Antibody mutations against a bacterial CPCC domain protein

An arginine on a helix of the target, a bacterial cysteine-rich CPCC domain-containing protein, meets both heavy and light chains of the starting antibody Fv. The structures and binding outcomes described here are computed predictions, and none comes from an assay.

Target: MPREPFVNVVRDDESGPHACPCCGFLTLGERGGYEICDVCFWEDDGQDEHDADQVRGGPNRGLSLTQARENYARIGAADPTDLKHVRPPNPAEYPPL

Starting Fv: VH: QVQLQQPGAELVKPGASVKLSCKASGYTFTDSFMNWVKQRPGQGLEWIGNIAVFIGITNYNEKFKRKATLTVDTSSSTAYMQLSSLTSDDSAVYYCVRFDREEEYGYYWGQGTLVTVSA VL: DIVMTQAAPSVSVTPGESVSISCRSSKSLPEDDDGAFLYWFLQRPGQSPQLLIYRGSNRFSGVPDRFSGSGSGTAFTLRISRVEAEDVGVYYCLQNYQSPETFGAGTKLELK

This is the structural model for those sequences.
């Protein structure tokens, strides 16, 4: 039962993918990095459950996360005017059950 | 070929509940948004709400928020709407309607289920 | 809620002639490069509705070119040229910009 060859490993087990707070698919490389989710087009400004009702006025303009979630659930985009920019999730983007 | 199969009719008693089904085929069910629409006899169309199929997130017209419950079963590609505490005002045709955000932003309608609430 | 008004409950047209059906929204409907968030449906007698025009002016697949949609902002029109017997039914507009999604009350097309 030898435990170890010498191993020099660098890895980032926490590097993602992370769930988009708007649509729930695993589309983000990190949370809060202003990455645009390709599935719903929400730009991740770091909002989550605790401030979902706030309109922060940044990259998501007049949308709160709560409103974006409702829009996504209805028509498939965080903002209806971004519908042409979205795509369906890839199989790898589906969260585990 | 997109198909949404609904039972033709349901006869139910006042105060009961009914669960309407909508079986989907001809497209990827999990990548879709299923809407439900009410039409009273001889009257227009009312949007009840929708469900984002994979995530299971729902959005309801406030008028129907205490009346309707939308669910899905992805293993059978079937969407459901449960109507509770039925009254004669609930007698109507109920359509399931797929919205396709990808191609042509299309709405695809089932044939509708006639719900009749009668003592 | 955005109210969709179809002022005419019915229209009569001689077969082969043209007719226009109007729909107004209580709030301006935005549009992007794909068009406005406004749809037209036909419900033939005894049938479920079917999509005719999506995003204001775009014909859905399989819809004859004698159907056309136009308009912007708060005022939208469906035009039917060379009306045929198969065009008889009720025409509804729908906005899907804002929840709840809302339909007009419908305009019934009849032949003279």
């Amino acid at each position: 039962m030898p435990r170890e060859p010498f191993v020099n490993v660098v890895r980032d087990d926490e590097s993602g993918p992370h769930a988009c707070p708007c649509c729930g698919f695993l589309t983000l490389g990190e949370r809060g990095g202003y990455e645009i989710c390709d599935v719903c087009f929400w730009e991740d400004d770091g909002q989550d459950e605790h401030d979902a009702d706030q309109v922060r006025g940044g990259p998501n303009r007049g949308l709160s996360l709560t409103q974006a979630r409702e829009n996504y659930a209805r028509i498939g985009a965080a903002d209806p005017t971004d519908l042409k920019h979205v795509r369906p999730p890839n199989p790898a983007e589906y969260p585990p059950l | 070929q997109v198909q949404l199969q609904q039972p033709g009719a349901e006869l139910v008693k006042p105060g009961a509940s009914v669960k309407l089904s909508c079986k989907a085929s001809g497209y990827t069910f999990t990548d879709s948004f299923m809407n439900w629409v009410k039409q009273r006899p001889g009257q227009g169309l009312e949007w009840i709400g929708n469900i984002a199929v994979f995530i299971g997130i729902t959005n309801y017209n406030e008028k129907f928020k205490r009346k309707a419950t939308l669910t899905v079963d992805t293993s059978s590609s079937t969407a459901y709407m449960q109507l509770s505490s039925l009254t004669s005002d609930d007698s109507a045709v109920y359509y399931c309607v797929r919205f396709d955000r990808e191609e042509e932003y299309g709405y695809y309608w089932g044939q509708g289920t006639l719900v009749t609430v009668s003592a | 809620d955005i109210v969709m008004t179809q002022a005419a409950p019915s229209v009569s047209v001689t077969p082969g002639e043209s007719v226009s059906i109007s729909c107004r929204s209580s709030k301006s409907l935005p549009e992007d490069d794909d068009g406005a968030f406004l749809y037209w449906f036909l419900q033939r007698p005894g049938q479920s509705p079917q999509l005719l025009i999506y995003r204001g002016s775009n014909r859905f697949s399989g819809v004859p070119d004698r159907f056309s949609g136009s308009g912007s902002g708060t005022a939208f029109t469906l035009r039917i040229s060379r009306v045929e017997a198969e065009d008889v039914g009720v025409y509804y507009c729908l906005q899907n910009y804002q929840s709840p999604e809302t339909f007009g009350a419908g305009t019934k097309l009849e032949l003279k």

Numbering is sequential along each chain. Binder residues are labelled heavy or light, and all others, including that arginine, Arg74, are the target's. Each design mutates the template, the best sequence so far, and is compared with it.

Design 1. Light p.Asn96Gly and p.Tyr97Lys alter CDR-L3, where both original residues hydrogen-bond to Arg74 through their backbones and the tyrosine rests on Pro80. Predicted affinity declines from the template. The backbone bonds survive, but light Lys97 leaves Pro80. Losing the ring or adding positive charge near Arg74 may be responsible, as may the flexible glycine.

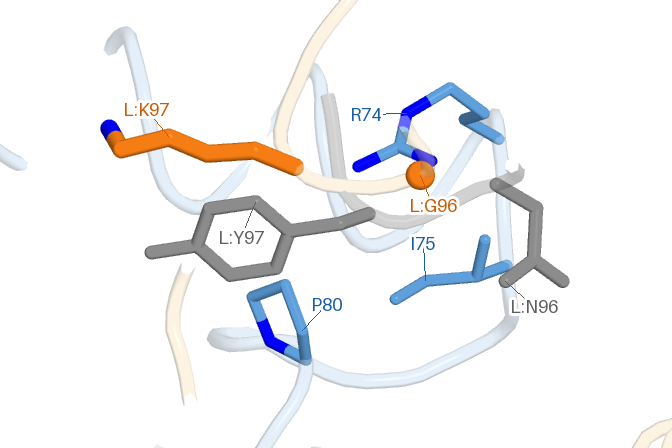
Light p.Asn96Gly and p.Tyr97Lys beside Arg74, Ile75 and Pro80, with old side chains gray, new ones orange and target residues blue. Dashes in these pictures mark polar contacts in a single prediction; a bond that most other predictions lack is treated as absent in the text.

Design 2. Light p.Asp33Tyr replaces a CDR-L1 salt bridge to Lys84, and light p.Asn96Lys revisits a backbone partner of Arg74. The change seems to do nothing to predicted binding. Light Tyr33 lies against Lys84 and light Lys96 adds a bond to the Arg74 backbone, while heavy Trp47 and Asn50 release Arg74. Gains and losses may cancel.

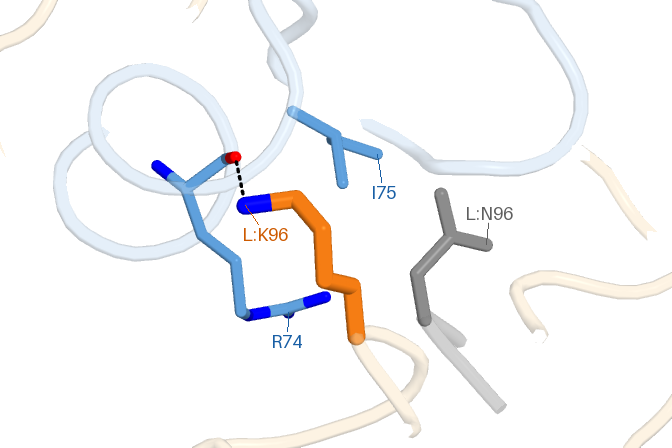
Light p.Asn96Lys with Arg74 and Ile75.

Design 3. Heavy p.Phe54Val and p.Asn59Lys alter CDR-H2, where the phenylalanine touches Phe25, Tyr94 and Pro95 and the asparagine bonds to the Glu70 backbone. As modeled, the pair appears to impair binding. Heavy Lys59 forms a salt bridge with Glu70, but heavy Val54 misses Pro95, and heavy Arg101 loses backbone bonds to Val39 and Arg87. These losses plausibly outweigh the new charge pair.

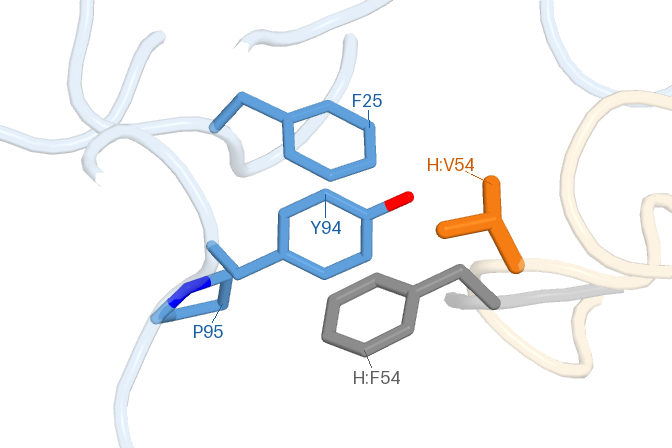
Heavy p.Phe54Val with Phe25, Tyr94 and Pro95.

Design 4. Light p.Asp33Tyr is paired with light p.Tyr97Arg, changing the partner of Lys84 and the ring on Pro80. What this does to predicted binding is weaken it. Light Tyr33 again meets Lys84, and light Arg97 keeps both the Arg74 bond and the Pro80 contact. Since light Tyr33 is tolerated in design 2, suspicion falls on position 97, where a cation may suit these neighbors less than a ring does.

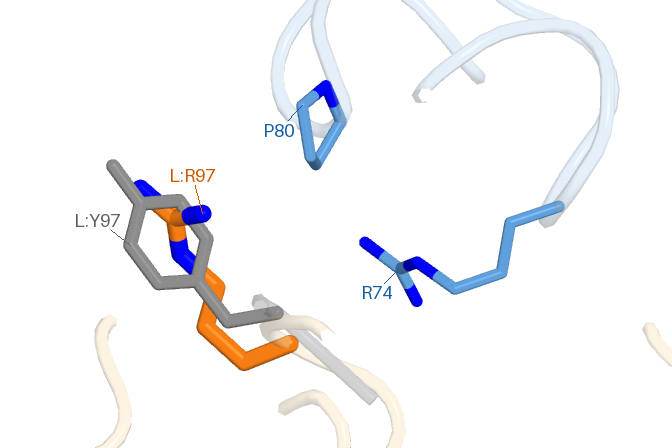
Light p.Tyr97Arg with Arg74 and Pro80.

Design 5. Light p.Asp32Pro replaces a CDR-L1 residue that only grazes Thr81 and Lys84. Binding, evaluated computationally, is neither helped nor hurt. The proline settles against Thr81 and light Asp33 presses closer to Lys84, apparently too little to matter. The starting sequence remains the template.

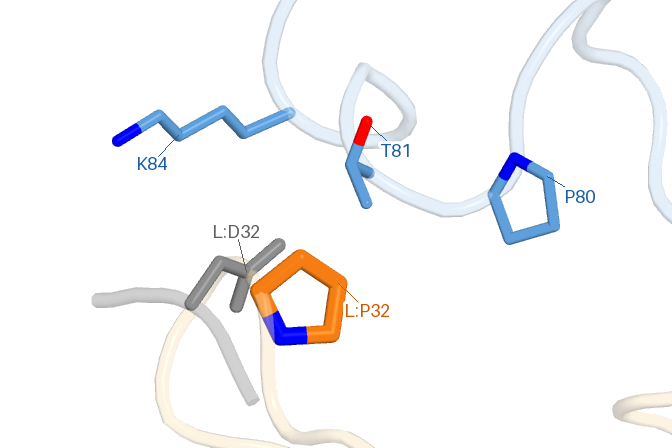
Light p.Asp32Pro with Pro80, Thr81 and Lys84.

Design 6. Heavy p.Phe33Val shrinks a CDR-H1 residue lying across Tyr72, Ala73, Ile75 and Gly76, while light p.Glu101Tyr replaces a CDR-L3 salt bridge to Arg74. Predicted affinity falls far below the template's. The complex cannot be placed reliably, so new contacts are unknown, and either mutation could be the cause.

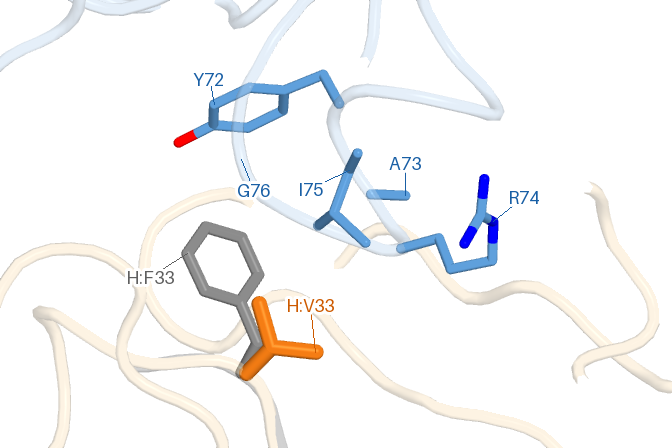
Heavy p.Phe33Val laid onto the template's pose, with Tyr72 through Gly76.

Design 7. Heavy p.Phe99Trp enlarges a CDR-H3 ring that rests on Ile75. The change seems to help predicted binding. Tryptophan keeps Ile75 and reaches Leu83, probably covering these aliphatic side chains more fully. Heavy Phe33 shifts from Tyr72 to Arg74, which heavy Asn59 now also touches. This design becomes the template.

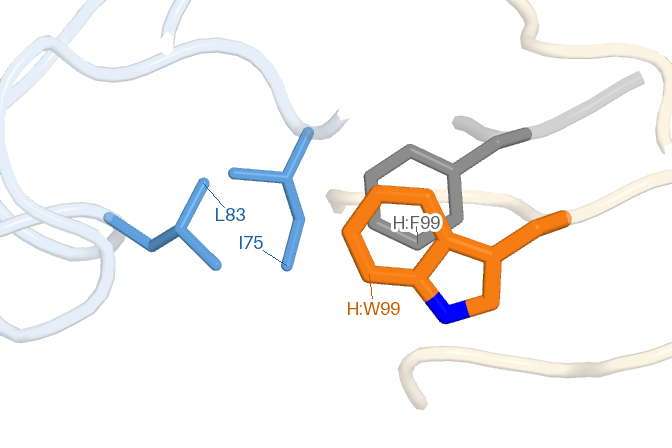
Heavy p.Phe99Trp with Ile75 and Leu83.

Design 8. Heavy p.Phe33Asp puts an acid in place of the ring covering Arg74, Ile75 and Gly76. As modeled, it appears to impair binding severely. No trustworthy pose emerges. A short carboxylate probably cannot replace the ring's broad surface and is costly to bury, even near an arginine.

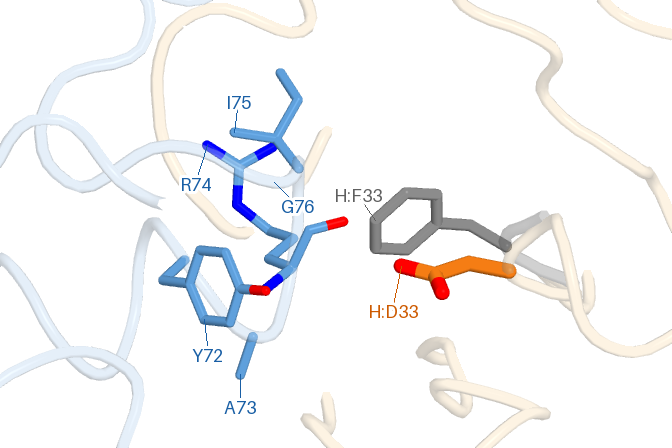
Heavy p.Phe33Asp laid onto the template's pose, with Tyr72 through Gly76.

Design 9. Heavy p.Asn59Ser and light p.Ser99Gly shorten two residues, the first resting on Arg74 and the second, in CDR-L3, just brushing it. What they do to predicted binding is strengthen it. Heavy Ser59 touches Ala73 as well as Arg74, while light Gly99 stays marginal. Smaller residues may let the helix sit closer, though neither is tested alone. Both enter the template.

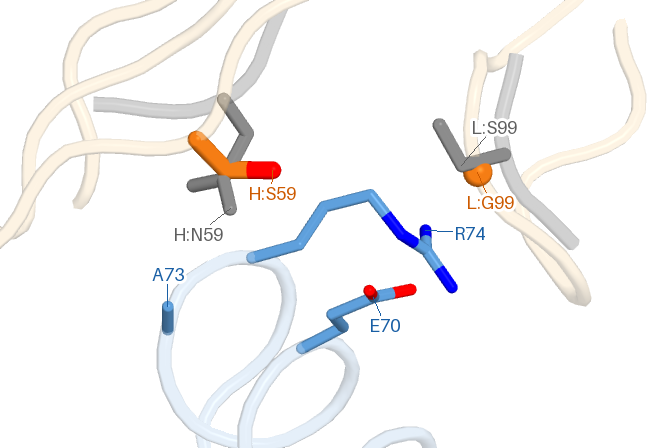
Heavy p.Asn59Ser and light p.Ser99Gly with Glu70, Ala73 and Arg74.

Design 10. Light p.Gln98Ile changes a residue at the fringe of Arg74, and light p.Glu101Asp shortens the acid that lies against it and pairs with its charge. Computed binding is neither helped nor hurt. Light Asp101 keeps the salt bridge without the packing, and light Ile98 stays peripheral, so the glutamate's extra length seems dispensable.

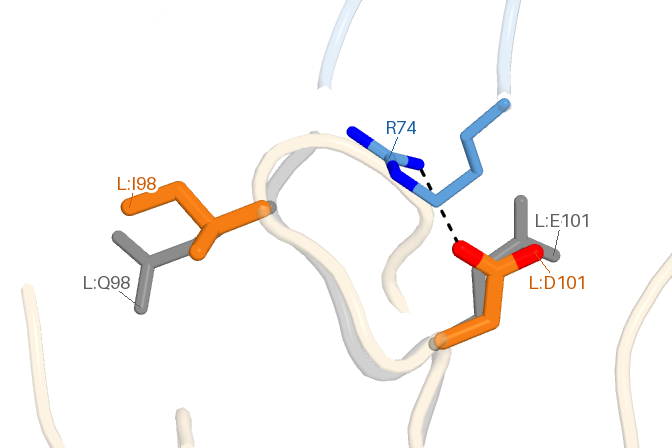
Light p.Gln98Ile and p.Glu101Asp with Arg74.

Design 11. Heavy p.Phe33Asn substitutes a neutral amide for the ring over Arg74, Ile75 and Gly76. Predicted affinity declines steeply from the template. Asparagine hydrogen-bonds to the Ala73 and Arg74 backbones but gives up the packing. With valine and aspartate, this suggests that the position needs a large, flat surface that hydrogen bonds cannot replace.

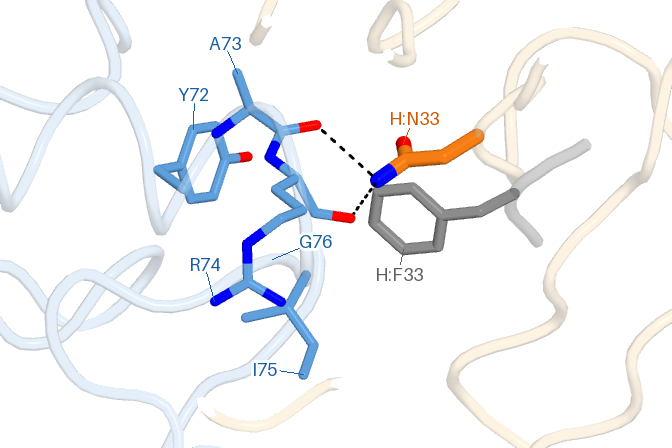
Heavy p.Phe33Asn with Tyr72 through Gly76.

Design 12. Heavy p.Asp31Ile in CDR-H1 and heavy p.Ala52Asn in CDR-H2 replace residues with no lasting target contact in the template. The change seems to help predicted binding. Heavy Ile31 lies against Val86, Arg87 and Pro88, while heavy Phe29 reaches Pro88 and heavy Ile55 takes over Pro89 from heavy Phe54. Nonpolar coverage of this loop is the likeliest reason, although heavy Asn52, still out of contact, could act indirectly. Both mutations join the template.

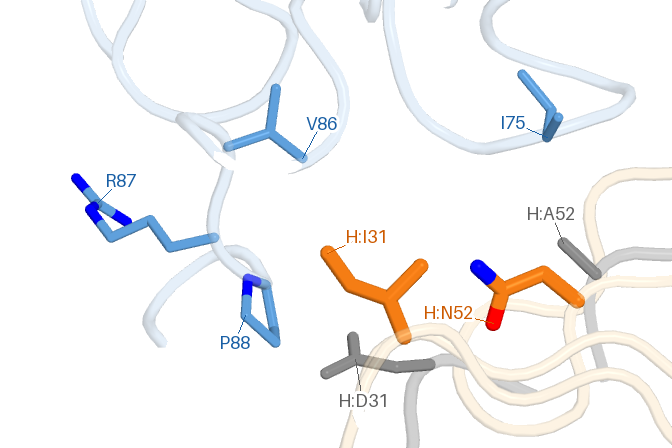
Heavy p.Asp31Ile and p.Ala52Asn with Ile75, Val86, Arg87 and Pro88.

Design 13. Heavy p.Thr58Ala trims a CDR-H2 residue that skims Ala73, and light p.Glu101Ser removes the acid paired with Arg74. As modeled, they appear to leave binding unaffected. Both new residues make only glancing contact, but light Asn96 gains a hydrogen bond to Arg74, and light Phe37 moves from Thr81 to Ile75 and Leu83. The salt bridge thus seems replaceable.

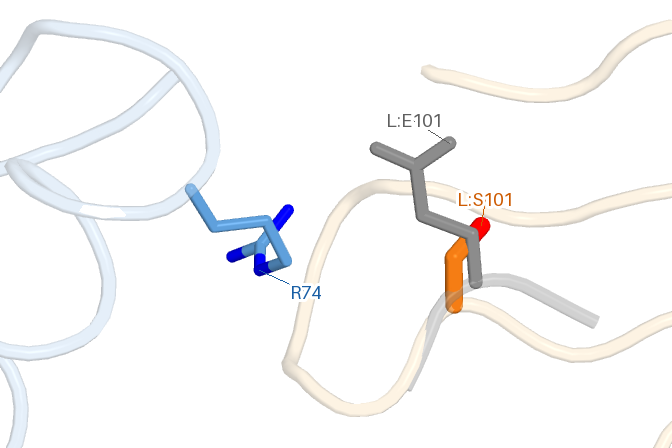
Light p.Glu101Ser with Arg74.

Design 14. Heavy p.Arg101Glu reverses the charge of a CDR-H3 residue that rests on Leu83 and bonds to the Leu83 and Val86 backbones. It comes with light p.Pro30Glu, at a CDR-L1 position grazing Thr81. What they do to predicted binding is weaken it. Heavy Glu101 only skims the target, light Glu30 loses touch, and heavy Phe29 and Ile31 slip from Pro88 and Val86, respectively. Glutamate cannot donate hydrogen bonds to backbone carbonyls as arginine does, a likely cause, though the light mutation may contribute.

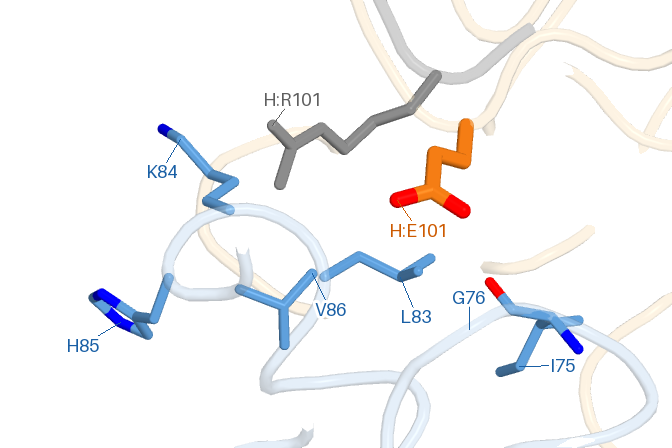
Heavy p.Arg101Glu with Ile75, Gly76 and Leu83 through Val86.

Design 15. Heavy p.Phe33Tyr adds a hydroxyl to the ring over Arg74, Ile75 and Gly76, and heavy p.Tyr105Lys replaces a CDR-H3 contact with Leu83. Computed binding is neither helped nor hurt. Heavy Tyr33 keeps the packing, extends it to Ala73 and bonds to the Tyr72, Ala73 and Gly76 backbones, while heavy Lys105 loses contact. Either the effects offset each other or both are small.

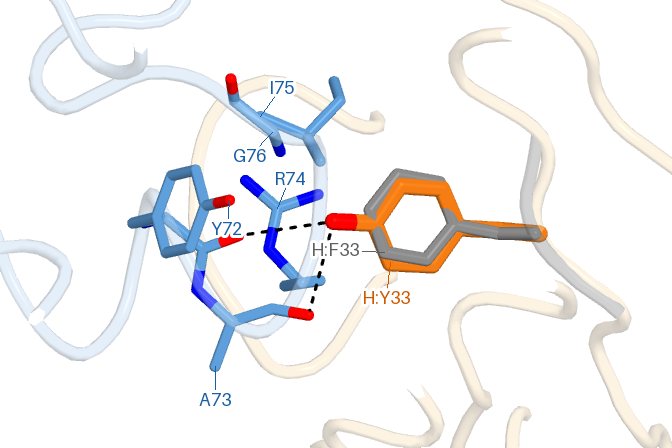
Heavy p.Phe33Tyr with Tyr72 through Gly76.

Design 16. Heavy p.Phe33Tyr changes the same ring, now with heavy p.Thr58Ala at the edge of Ala73. Predicted affinity shows no real departure from the template. Tyrosine again packs and bonds to the Tyr72 and Gly76 backbones, while heavy Ala58 stays peripheral. The ring seems to be what counts, with the new bonds perhaps only repaying the cost of burying a hydroxyl.

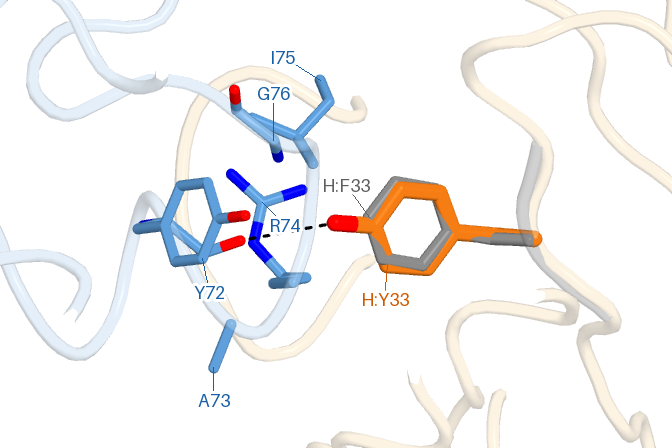
Heavy p.Phe33Tyr with target residues Tyr72, Ala73, Arg74, Ile75 and Gly76.

The best overall is design 12, carrying heavy p.Asp31Ile, p.Ala52Asn, p.Asn59Ser and p.Phe99Trp with light p.Ser99Gly. It has a confidently modeled interface and is predicted to bind far better than the start.

Final Fv: VH: QVQLQQPGAELVKPGASVKLSCKASGYTFTISFMNWVKQRPGQGLEWIGNINVFIGITSYNEKFKRKATLTVDTSSSTAYMQLSSLTSDDSAVYYCVRWDREEEYGYYWGQGTLVTVSA VL: DIVMTQAAPSVSVTPGESVSISCRSSKSLPEDDDGAFLYWFLQRPGQSPQLLIYRGSNRFSGVPDRFSGSGSGTAFTLRISRVEAEDVGVYYCLQNYQGPETFGAGTKLELK

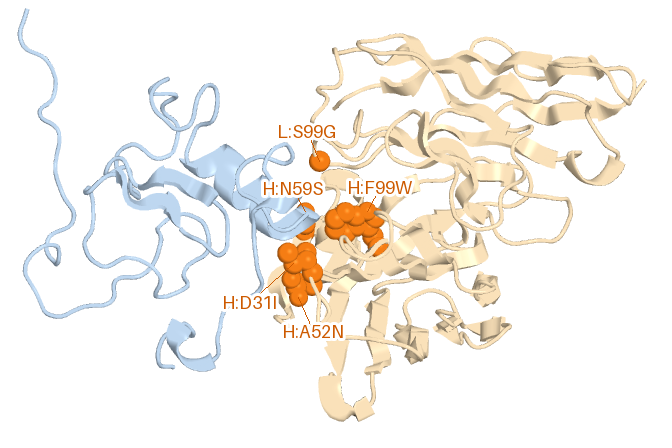
The final complex, with the target pale blue, the binder pale orange and side chains differing from the start as orange spheres.

The predictions favor broad nonpolar coverage of this target: phenylalanine or tyrosine at heavy 33 over Arg74 to Gly76, tryptophan at heavy 99 across Ile75 and Leu83, and, with less certainty, isoleucine at heavy 31 along Val86 to Pro88. They also favor keeping heavy Arg101 to bond the target backbone and light Tyr97 beside Arg74 and Pro80. Small residues at heavy 59 and light 99 do well together, whereas the salt bridges from light 33 and light 101 appear negotiable.

Above all, the predictions argue against smaller, nonaromatic residues at heavy 33. On evidence from paired mutations, they also discourage a cation at light 97, an acid at heavy 101, and valine at heavy 54 combined with lysine at heavy 59.